Side-chain requirements of an antibody Fv directed against KhpA

The site on the bacterial RNA-binding protein KhpA posed a problem of mixed chemistry. Its helices and strands carried aliphatic side chains among arginines and glutamates, so a binder had to cover nonpolar surface while accommodating charges of both signs.

Target sequence: MSELKDLINYVSKALVDMPDHVEVNEIVGEQTTVIELKVDKSDLGKVIGKQGRTARALRTILNAASTKLKKRSVLEIIE

Starting Fv: VH: EVQLVQSGAEVKKPGSSVKVSCKASGGSFRLQGISWVRQAPGQGLEWMGGIILFDDTTNYAQKFQGRVTITADESTSTAYMELSSLRSEDTAVYYCARPNVNSIIDLESWGQGTLVTVSS VL: NFMLTQPHSVSESPGKTVTISCTRSSGEIKVQGVYWYQQRPGSAPTTVIYRNNKRPSGVPDRFSGSIDSSSNSASLTISGLKTEDEADYYCQSYDIPSDVLVFGGGTKLTVL

The predicted pose of the binder on its target:
């Protein structure tokens, strides 16, 4: 069970109007992980935020959590 | 949507330095970062380095380590690339490129390019 | 550091299908990611495939990307070739631990 996947899933569902359309996938490599976040197209603005500020906050939180797990991770917002 | 406007073409002598600017409109560099990519005449794309602005990390391709400096001024939304100790093989078009906010690795927005010619 | 290797050129007739390969020398290409750019003469590159196999809005579905993990390689496939597809194509990959980008050497696509 991935803590990083669960973290992004939880926060993203709290940000969007259509939480049931939130999909989070994890691509796991050696000490690296890619978190793919897909939301309803109408909610893209909610996870990106004005001038990308919300996306930056999500990436900052993910980086801090990844450091605790001794991993390097990136967040990719799909669609 | 972000537009990246670069400074104009330059002609430089070997041994000198060049500093190219890249101004963003419609967005901020701090949120996604910036990369500098060059292309010599008839050649391919070559990544020089970049800034990951939310943690202020700069990274340079090994080939340019020690000769390139990449900086950004968030108050003017402008990034800079300075290449020192110029040689004739540094003649190229220099692009700035900004990652897509959706995929911070994808270089979706590109400046128009700045031709730097190094000749004696 | 790693390298991305592409064929120097490929050619094919209109209406046919072409595949351009991109092989990564080290590090898992699927995890690190592959991005494909189209560049026409005199223009800046534009993205045609991001994150291995995804298309940006406005890119035709005849452009597709795939990964072969066993050979640590990626492919850009263009079906239904059009004369406007004639361009240089670059793959790009990333080293997530070090935040370093690398471009392949580029492939010139000729549509005859």
């Amino acid at each position: 069970m991935s803590e990083l996947k669960d973290l992004i899933n939880y926060v993203s569902k709290a940000l969007v109007d259509m939480p049931d359309h939130v999909e989070v996938n994890e691509i796991v490599g050696e000490q690296t992980t890619v978190i793919e976040l897909k939301v309803d197209k109408s909610d893209l603005g909610k996870v990106i935020g004005k001038q990308g500020r919300t996306a930056r906050a999500l990436r900052t939180i993910l980086n801090a959590a990844s450091t605790k797990l001794k991993k390097r991770s990136v967040l990719e917002i799909i669609e | 949507e972000v537009q990246l406007v670069q400074s104009g073409a330059e002609v430089k002598k070997p041994g000198s330095s060049v500093k190219v600017s890249c101004k963003a409109s419609g967005g901020s560099f701090r949120l996604q970062g910036i990369s500098w990519v060059r292309q010599a005449p008839g050649q391919g794309l070559e990544w020089m380095g970049g800034i990951i602005l939310f943690d202020d990390t700069t990274n340079y391709a090994q080939k340019f380590q020690g000769r390139v400096t990449i900086t950004a001024d968030e108050s003017t939304s402008t990034a800079y690339m300075e290449l020192s100790s110029l040689r004739s093989e540094d003649t190229a078009v220099y692009y700035c490129a900004r990652p897509n906010v959706n995929s911070i690795i994808d270089l979706e927005s590109w400046g128009q390019g700045t031709l730097v010619t190094v000749s004696s | 550091n790693f390298m991305l290797t592409q064929p120097h050129s490929v050619s094919e007739s209109p209406g046919k299908t072409v595949t351009i390969s991109c092989t990564r020398s080290s590090g898992e290409i699927k995890v690190q990611g592959v991005y494909w750019y189209q560049q026409r003469p005199g223009s800046a590159p534009t993205t045609v495939i991001y994150r291995n196999n995804k298309r940006p809005s406005g890119v035709p579905d005849r452009f597709s990307g795939s990964i072969d993990s066993s050979s640590n390689s990626a492919s850009l496939t263009i079906s239904g070739l059009k004369t406007e597809d004639e361009a240089d194509y670059y793959c790009q990959s990333y080293d997530i631990p070090s935040d370093v980008l690398v471009f392949g050497g580029g492939t010139k696509l000729t549509v005859l």

All structures, and all judgements of whether a mutation strengthened, weakened or maintained binding, came from computation rather than experiment. Residues are numbered sequentially along each chain; binder residues carry the prefix VH or VL, and all others belong to KhpA. In the starting model, CDR-H1 and CDR-H2 lay near the helical R56, CDR-H3 reached from R59 to the strand bearing E76 and I77, and VL covered the strands. Each variant was made from the best design so far.

1. VL R51→N, in CDR-L2, was far inferior to the starting design by the score and was discarded. The arginine had rested against V34 and E76, whereas the variant could not be placed reliably on the target. Asparagine probably lacked both the reach and the charge suited to this partly acidic surface.

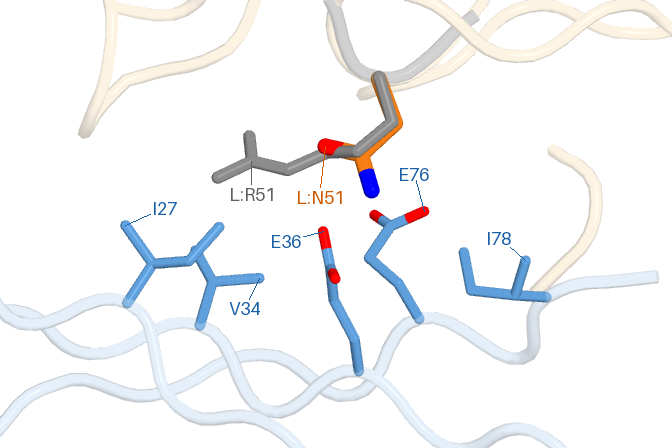
VL R51→N overlaid on the earlier pose near V34, E36 and E76, with the old side chain gray, the new one orange and target residues blue. The close-ups each come from a single predicted structure, whose polar contacts are dashed; the discussion ignores those that don't recur across predictions.

2. With VL P97→I and VL D99→L together in CDR-L3, the modelled interface deteriorated, and neither was kept. The proline had contacted T32, and the aspartate had formed a salt bridge with R72. No dependable structure emerged, and the loss could not be assigned to either mutation.

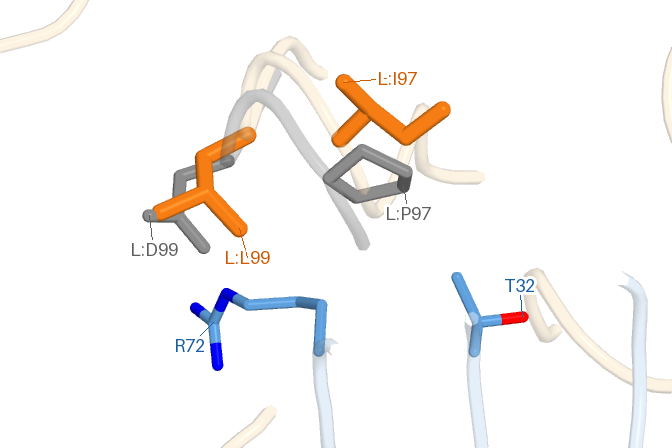
VL P97→I and VL D99→L on the earlier pose, beside T32 and R72.

3. VH N102→G combined with VL P97→I was about equivalent by the score and was not adopted. Glycine preserved the backbone hydrogen bond to R59 but gave up the packing and main-chain pairing with I77. The isoleucine still met T32 and added a backbone hydrogen bond to R72, so gains in VL may have offset losses in CDR-H3.

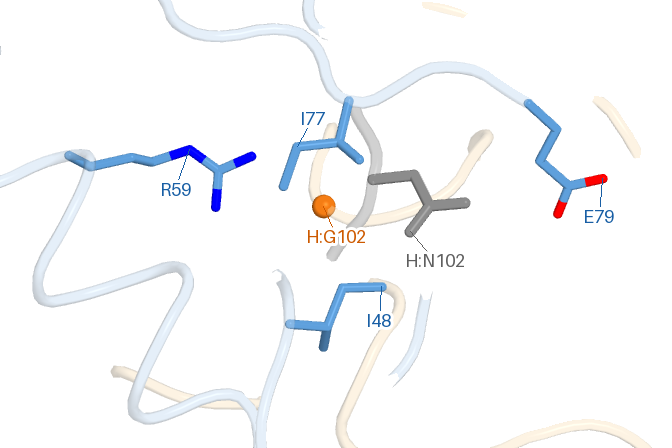
VH N102→G with I48, R59, I77 and E79.

4. VH L53→I, in CDR-H2, was expected to reduce affinity sharply and was rejected. The leucine had only grazed R56, yet its isomer yielded no trustworthy binding orientation. So marginal a contact did not explain the loss, although branching at the β-carbon may have disturbed the loop.

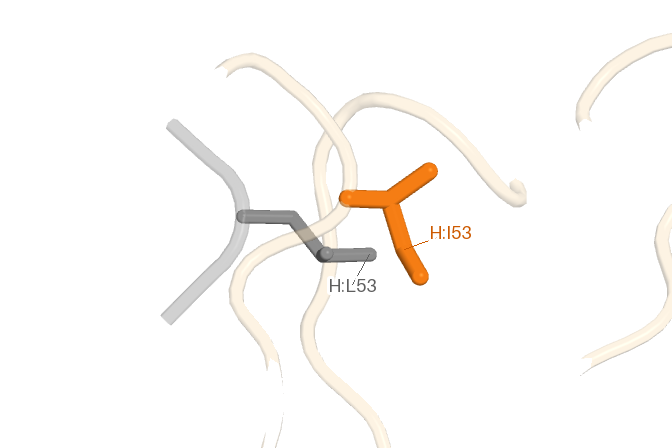
VH L53→I superimposed on the earlier pose, with no target residue near enough to draw.

5. The variant carrying VH F54→H and VH S103→T was inferior by the score and was set aside. The phenyl ring had lain against R56, and the serine had hydrogen-bonded to E76; the new arrangement was uncertain. Either a more polar ring or an extra methyl beside the hydroxyl could have been responsible.

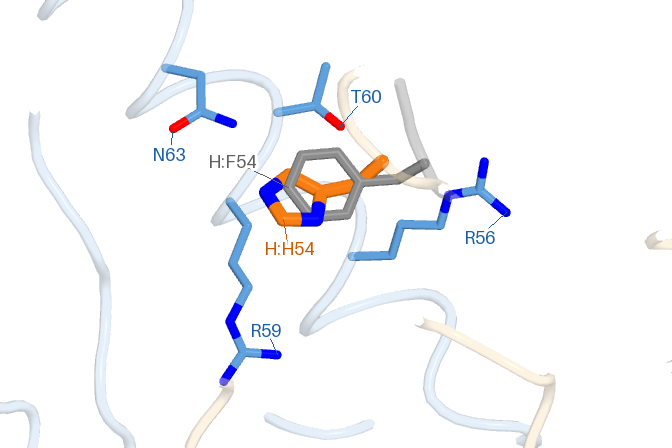
VH F54→H with R56, R59, T60 and N63.

6. When VH R30→W was paired with VH I104→W, the modelled interface deteriorated, and both were dropped. VH W30 lay against Q51, removing a positive charge from beside R56, and VH W104 maintained contact with R59. However, the backbones of VH V101 and VH N102 lost their hydrogen bonds to R59, suggesting that added bulk had displaced CDR-H3.

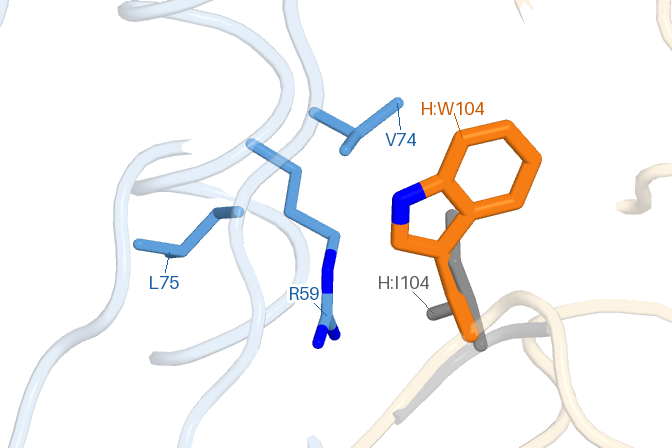
VH I104→W with R59, V74 and L75.

7. VL I96→L proved greatly inferior by the score and was not retained. Isoleucine had fitted against T32, R72 and V74 while its backbone hydrogen-bonded to R72. The leucine variant had no reliable placement, which implied that side-chain shape mattered here beyond size and hydrophobicity.

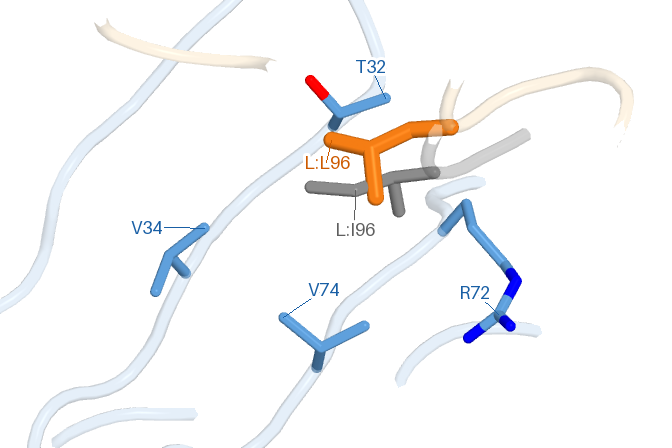
VL I96→L on the earlier pose, among T32, V34, R72 and V74.

8. VH R30→D with VH N102→V was expected to leave affinity roughly unchanged, so the starting design stood. Aspartate removed the like-charge pairing with R56 but found no stable partner, and valine reproduced the asparagine's contacts with R59 and I77. The salt bridge from VL K54 to E36 disappeared. The backbone bonds at VH position 102 evidently needed no side-chain amide.

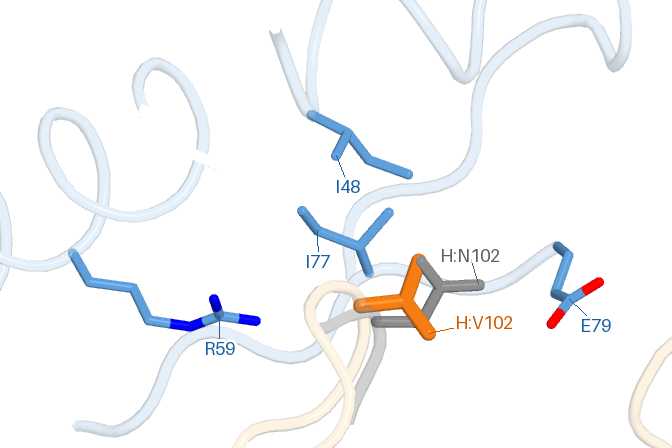
VH N102→V with I48, R59, I77 and E79.

9. VL P97→L was expected to reduce affinity and was not carried forward. Proline had lain against T32, while the leucine variant could not be positioned with confidence. The ring may have helped to shape CDR-L3, although isoleucine had been tolerated here in variant 3.

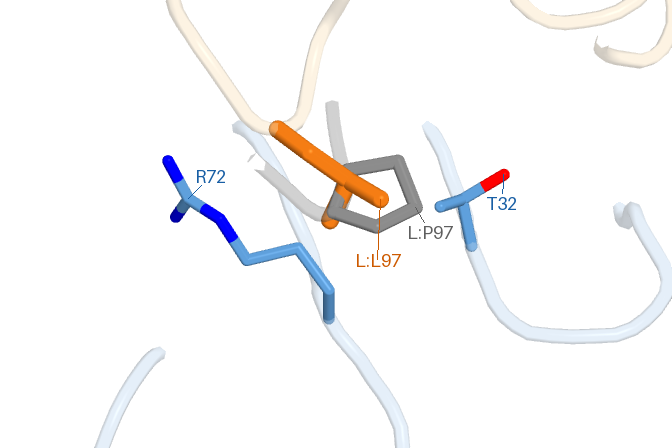
VL P97→L beside T32 and R72.

10. With VH N102→L the modelled interface improved, and this variant became the best design so far. Leucine retained the backbone hydrogen bonds to R59 and I77 and extended the packing from I77 to I48 and E79. The gain probably came from covering nonpolar surface between helix and strand, which the shorter valine had not reached.

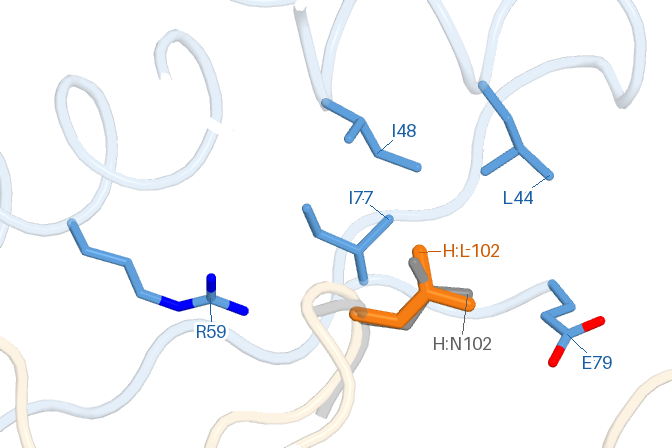
VH N102→L among L44, I48, R59, I77 and E79.

11. VL R51→Y, made on this new background, was far inferior by the score and was discarded. Here the arginine had formed a salt bridge with E36 as well as contacting V34 and E76; tyrosine gave no credible complex. The failure of both a small and a large neutral residue pointed to a need for a long, cationic side chain.

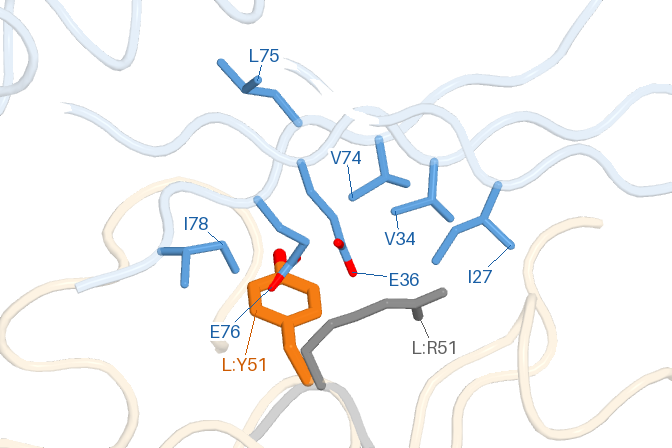
VL R51→Y overlaid on the earlier pose near V34, E36, E76 and I78.

12. VH I105→M, in CDR-H3, was expected to enhance affinity and joined VH L102 in the best design so far. Isoleucine had only skimmed V74 and E76, whereas methionine settled against V74. Its longer, flexible side chain presumably closed a gap over this nonpolar part of the strand.

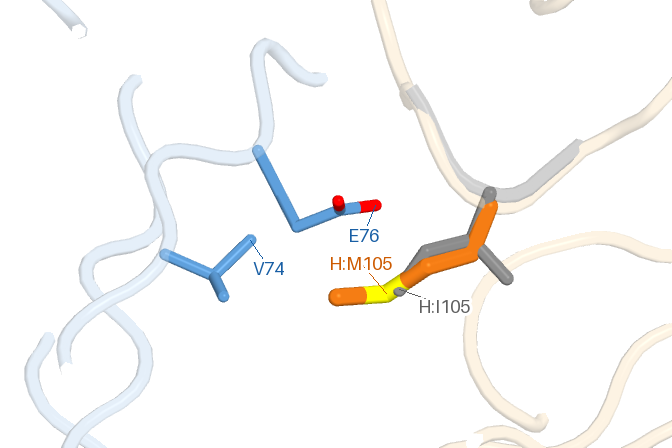
VH I105→M beside V74 and E76.

13. After VH L102→I the modelled interface deteriorated severely, and leucine was kept. Isoleucine preserved the backbone bonds and the contacts with I48 and I77 but no longer reached E79. In CDR-H2, VH L53 lost a backbone hydrogen bond to R56 and VH F54 parted from N63. Moving the branch point may therefore have altered how VH sat on the helix.

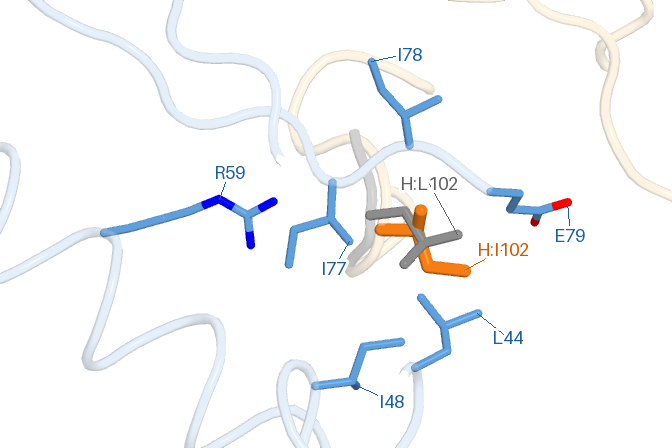
VH L102→I with L44, I48, R59, I77 and E79.

14. VH D106→W was expected to reduce affinity greatly and was rejected. Neither residue touched the target consistently, but VH F54, VH L102 and VH I104 lost their contacts with N63, E79 and R59, respectively. The effect appeared indirect, perhaps because the large indole distorted CDR-H3.

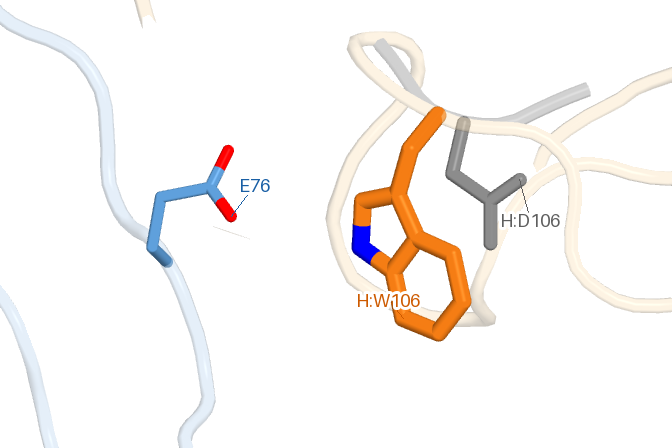
VH D106→W near E76.

15. VH P99→I was markedly inferior by the score and was also dropped. This position made no lasting target contact before or after mutation. Although VH R30 gained contact with Q51, packing was lost between VH L31 and R53, VH F54 and N63, and VH I104 and R59. Proline probably served to constrain the base of CDR-H3.

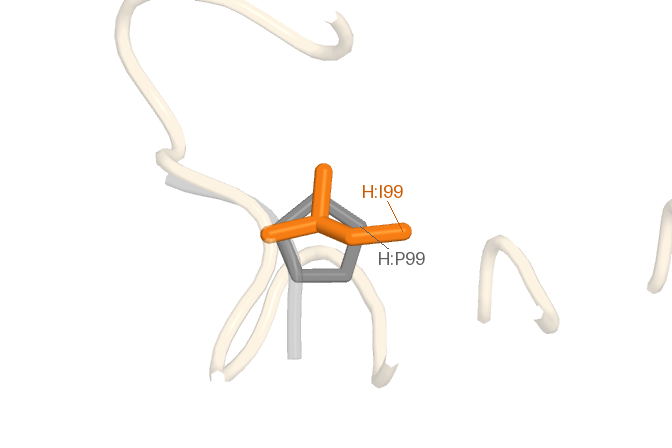
VH P99→I, with no target residue close enough to be shown.

16. With VH R30→D and VH L102→D, the modelled interface deteriorated substantially, and neither was adopted. VH D30 only brushed R56, to which the arginine's backbone had been hydrogen-bonded. VH D102 kept its backbone bonds but lost I48 and E79. A carboxylate between nonpolar residues and a glutamate was a plausible cause, though the mutations were not separated.

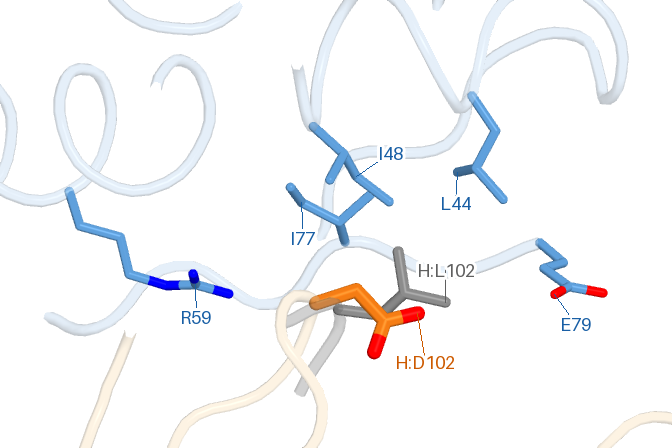
VH L102→D among L44, I48, R59, I77 and E79.

17. VH R30→E together with VL D99→K was superior by the score, and both entered the best design so far. Glutamate, only just touching Q51, gave up the backbone bond to R56 but removed the adjacent positive charge. Lysine forfeited the salt bridge with R72 and found no regular partner. Elsewhere, framework residue VH E74 formed a salt bridge with R56, VH Q32 hydrogen-bonded to R59 and the VH F54 backbone bonded to T60, while VH L31 left R53. Relief of repulsion may have let VH settle against the basic helix, but neither mutation could be credited alone, and aspartate at VH position 30 had brought no gain in other pairings.

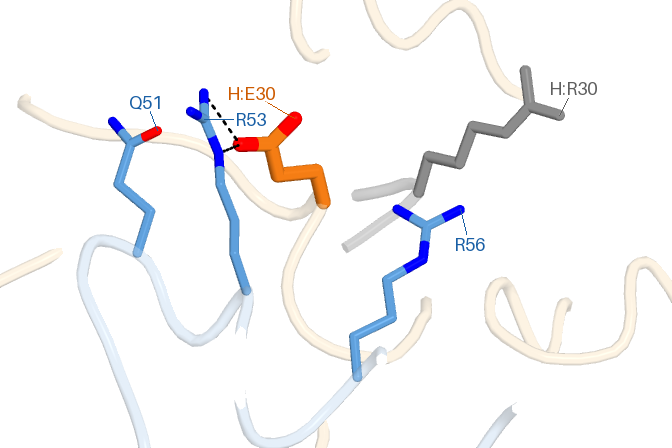
VH R30→E with Q51, R53 and R56.

18. VL Q32→H, in CDR-L1, was essentially neutral by the score and was not kept. Glutamine had made glancing contact with T32, and histidine made none that persisted. The salt bridge between VL K54 and E36 was again lost without evident cost, suggesting that it contributed little.

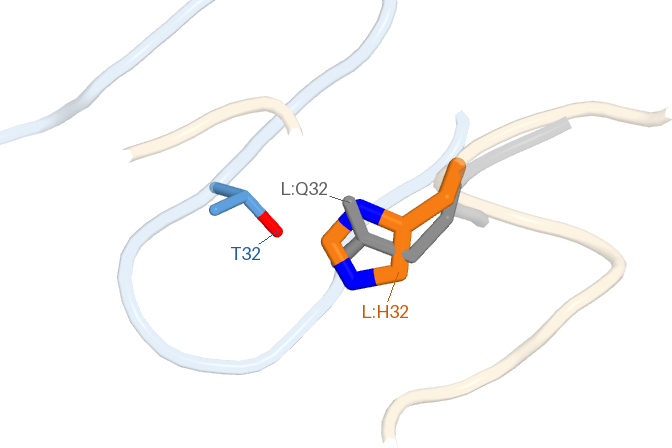
VL Q32→H beside T32.

The best design overall was variant 17, which carried VH R30→E, VH N102→L, VH I105→M and VL D99→K. It was far superior to the starting design by the score, and its interface was predicted with confidence.

Final Fv: VH: EVQLVQSGAEVKKPGSSVKVSCKASGGSFELQGISWVRQAPGQGLEWMGGIILFDDTTNYAQKFQGRVTITADESTSTAYMELSSLRSEDTAVYYCARPNVLSIMDLESWGQGTLVTVSS VL: NFMLTQPHSVSESPGKTVTISCTRSSGEIKVQGVYWYQQRPGSAPTTVIYRNNKRPSGVPDRFSGSIDSSSNSASLTISGLKTEDEADYYCQSYDIPSKVLVFGGGTKLTVL

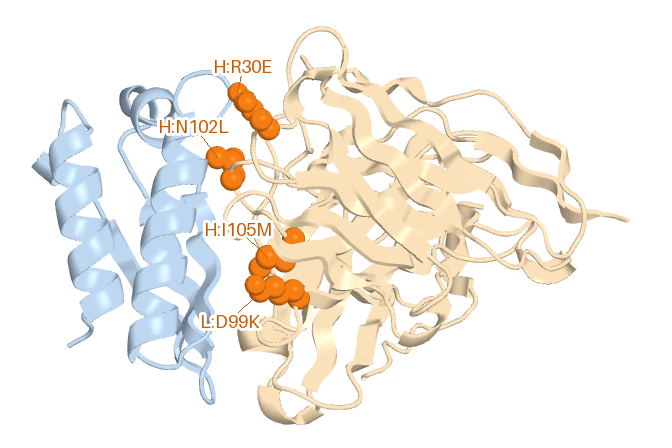
The final complex, with KhpA pale blue, the Fv pale orange and side chains that differ from the start as orange spheres.

Taken together, the predictions favored a CDR-H3 whose backbone hydrogen-bonded to R59 and I77 and whose nonpolar side chains had sufficient reach: leucine at VH position 102 against I48, I77 and E79, and methionine at VH position 105 against V74. On the strands, they favored the long, cationic VL R51 over V34 and E76, and the β-branched VL I96 against T32, R72 and V74, with VL P97 beside it. Along the basic helix, the preferred design kept the aromatic VH F54, offered polar partners to R56 and R59, and had no positive charge at VH position 30, although the evidence for these features came only from paired mutations.

The predictions disfavored exchanging leucine and isoleucine at VH L53, VH L102 or VL I96, replacing VL R51 with a neutral residue, and introducing bulk at VH P99 or VH D106, which seemed to support the loop without gripping the target. The salt bridges made by VL K54 and VL D99 appeared more dispensable than close nonpolar fit and the shape of the loops that presented it.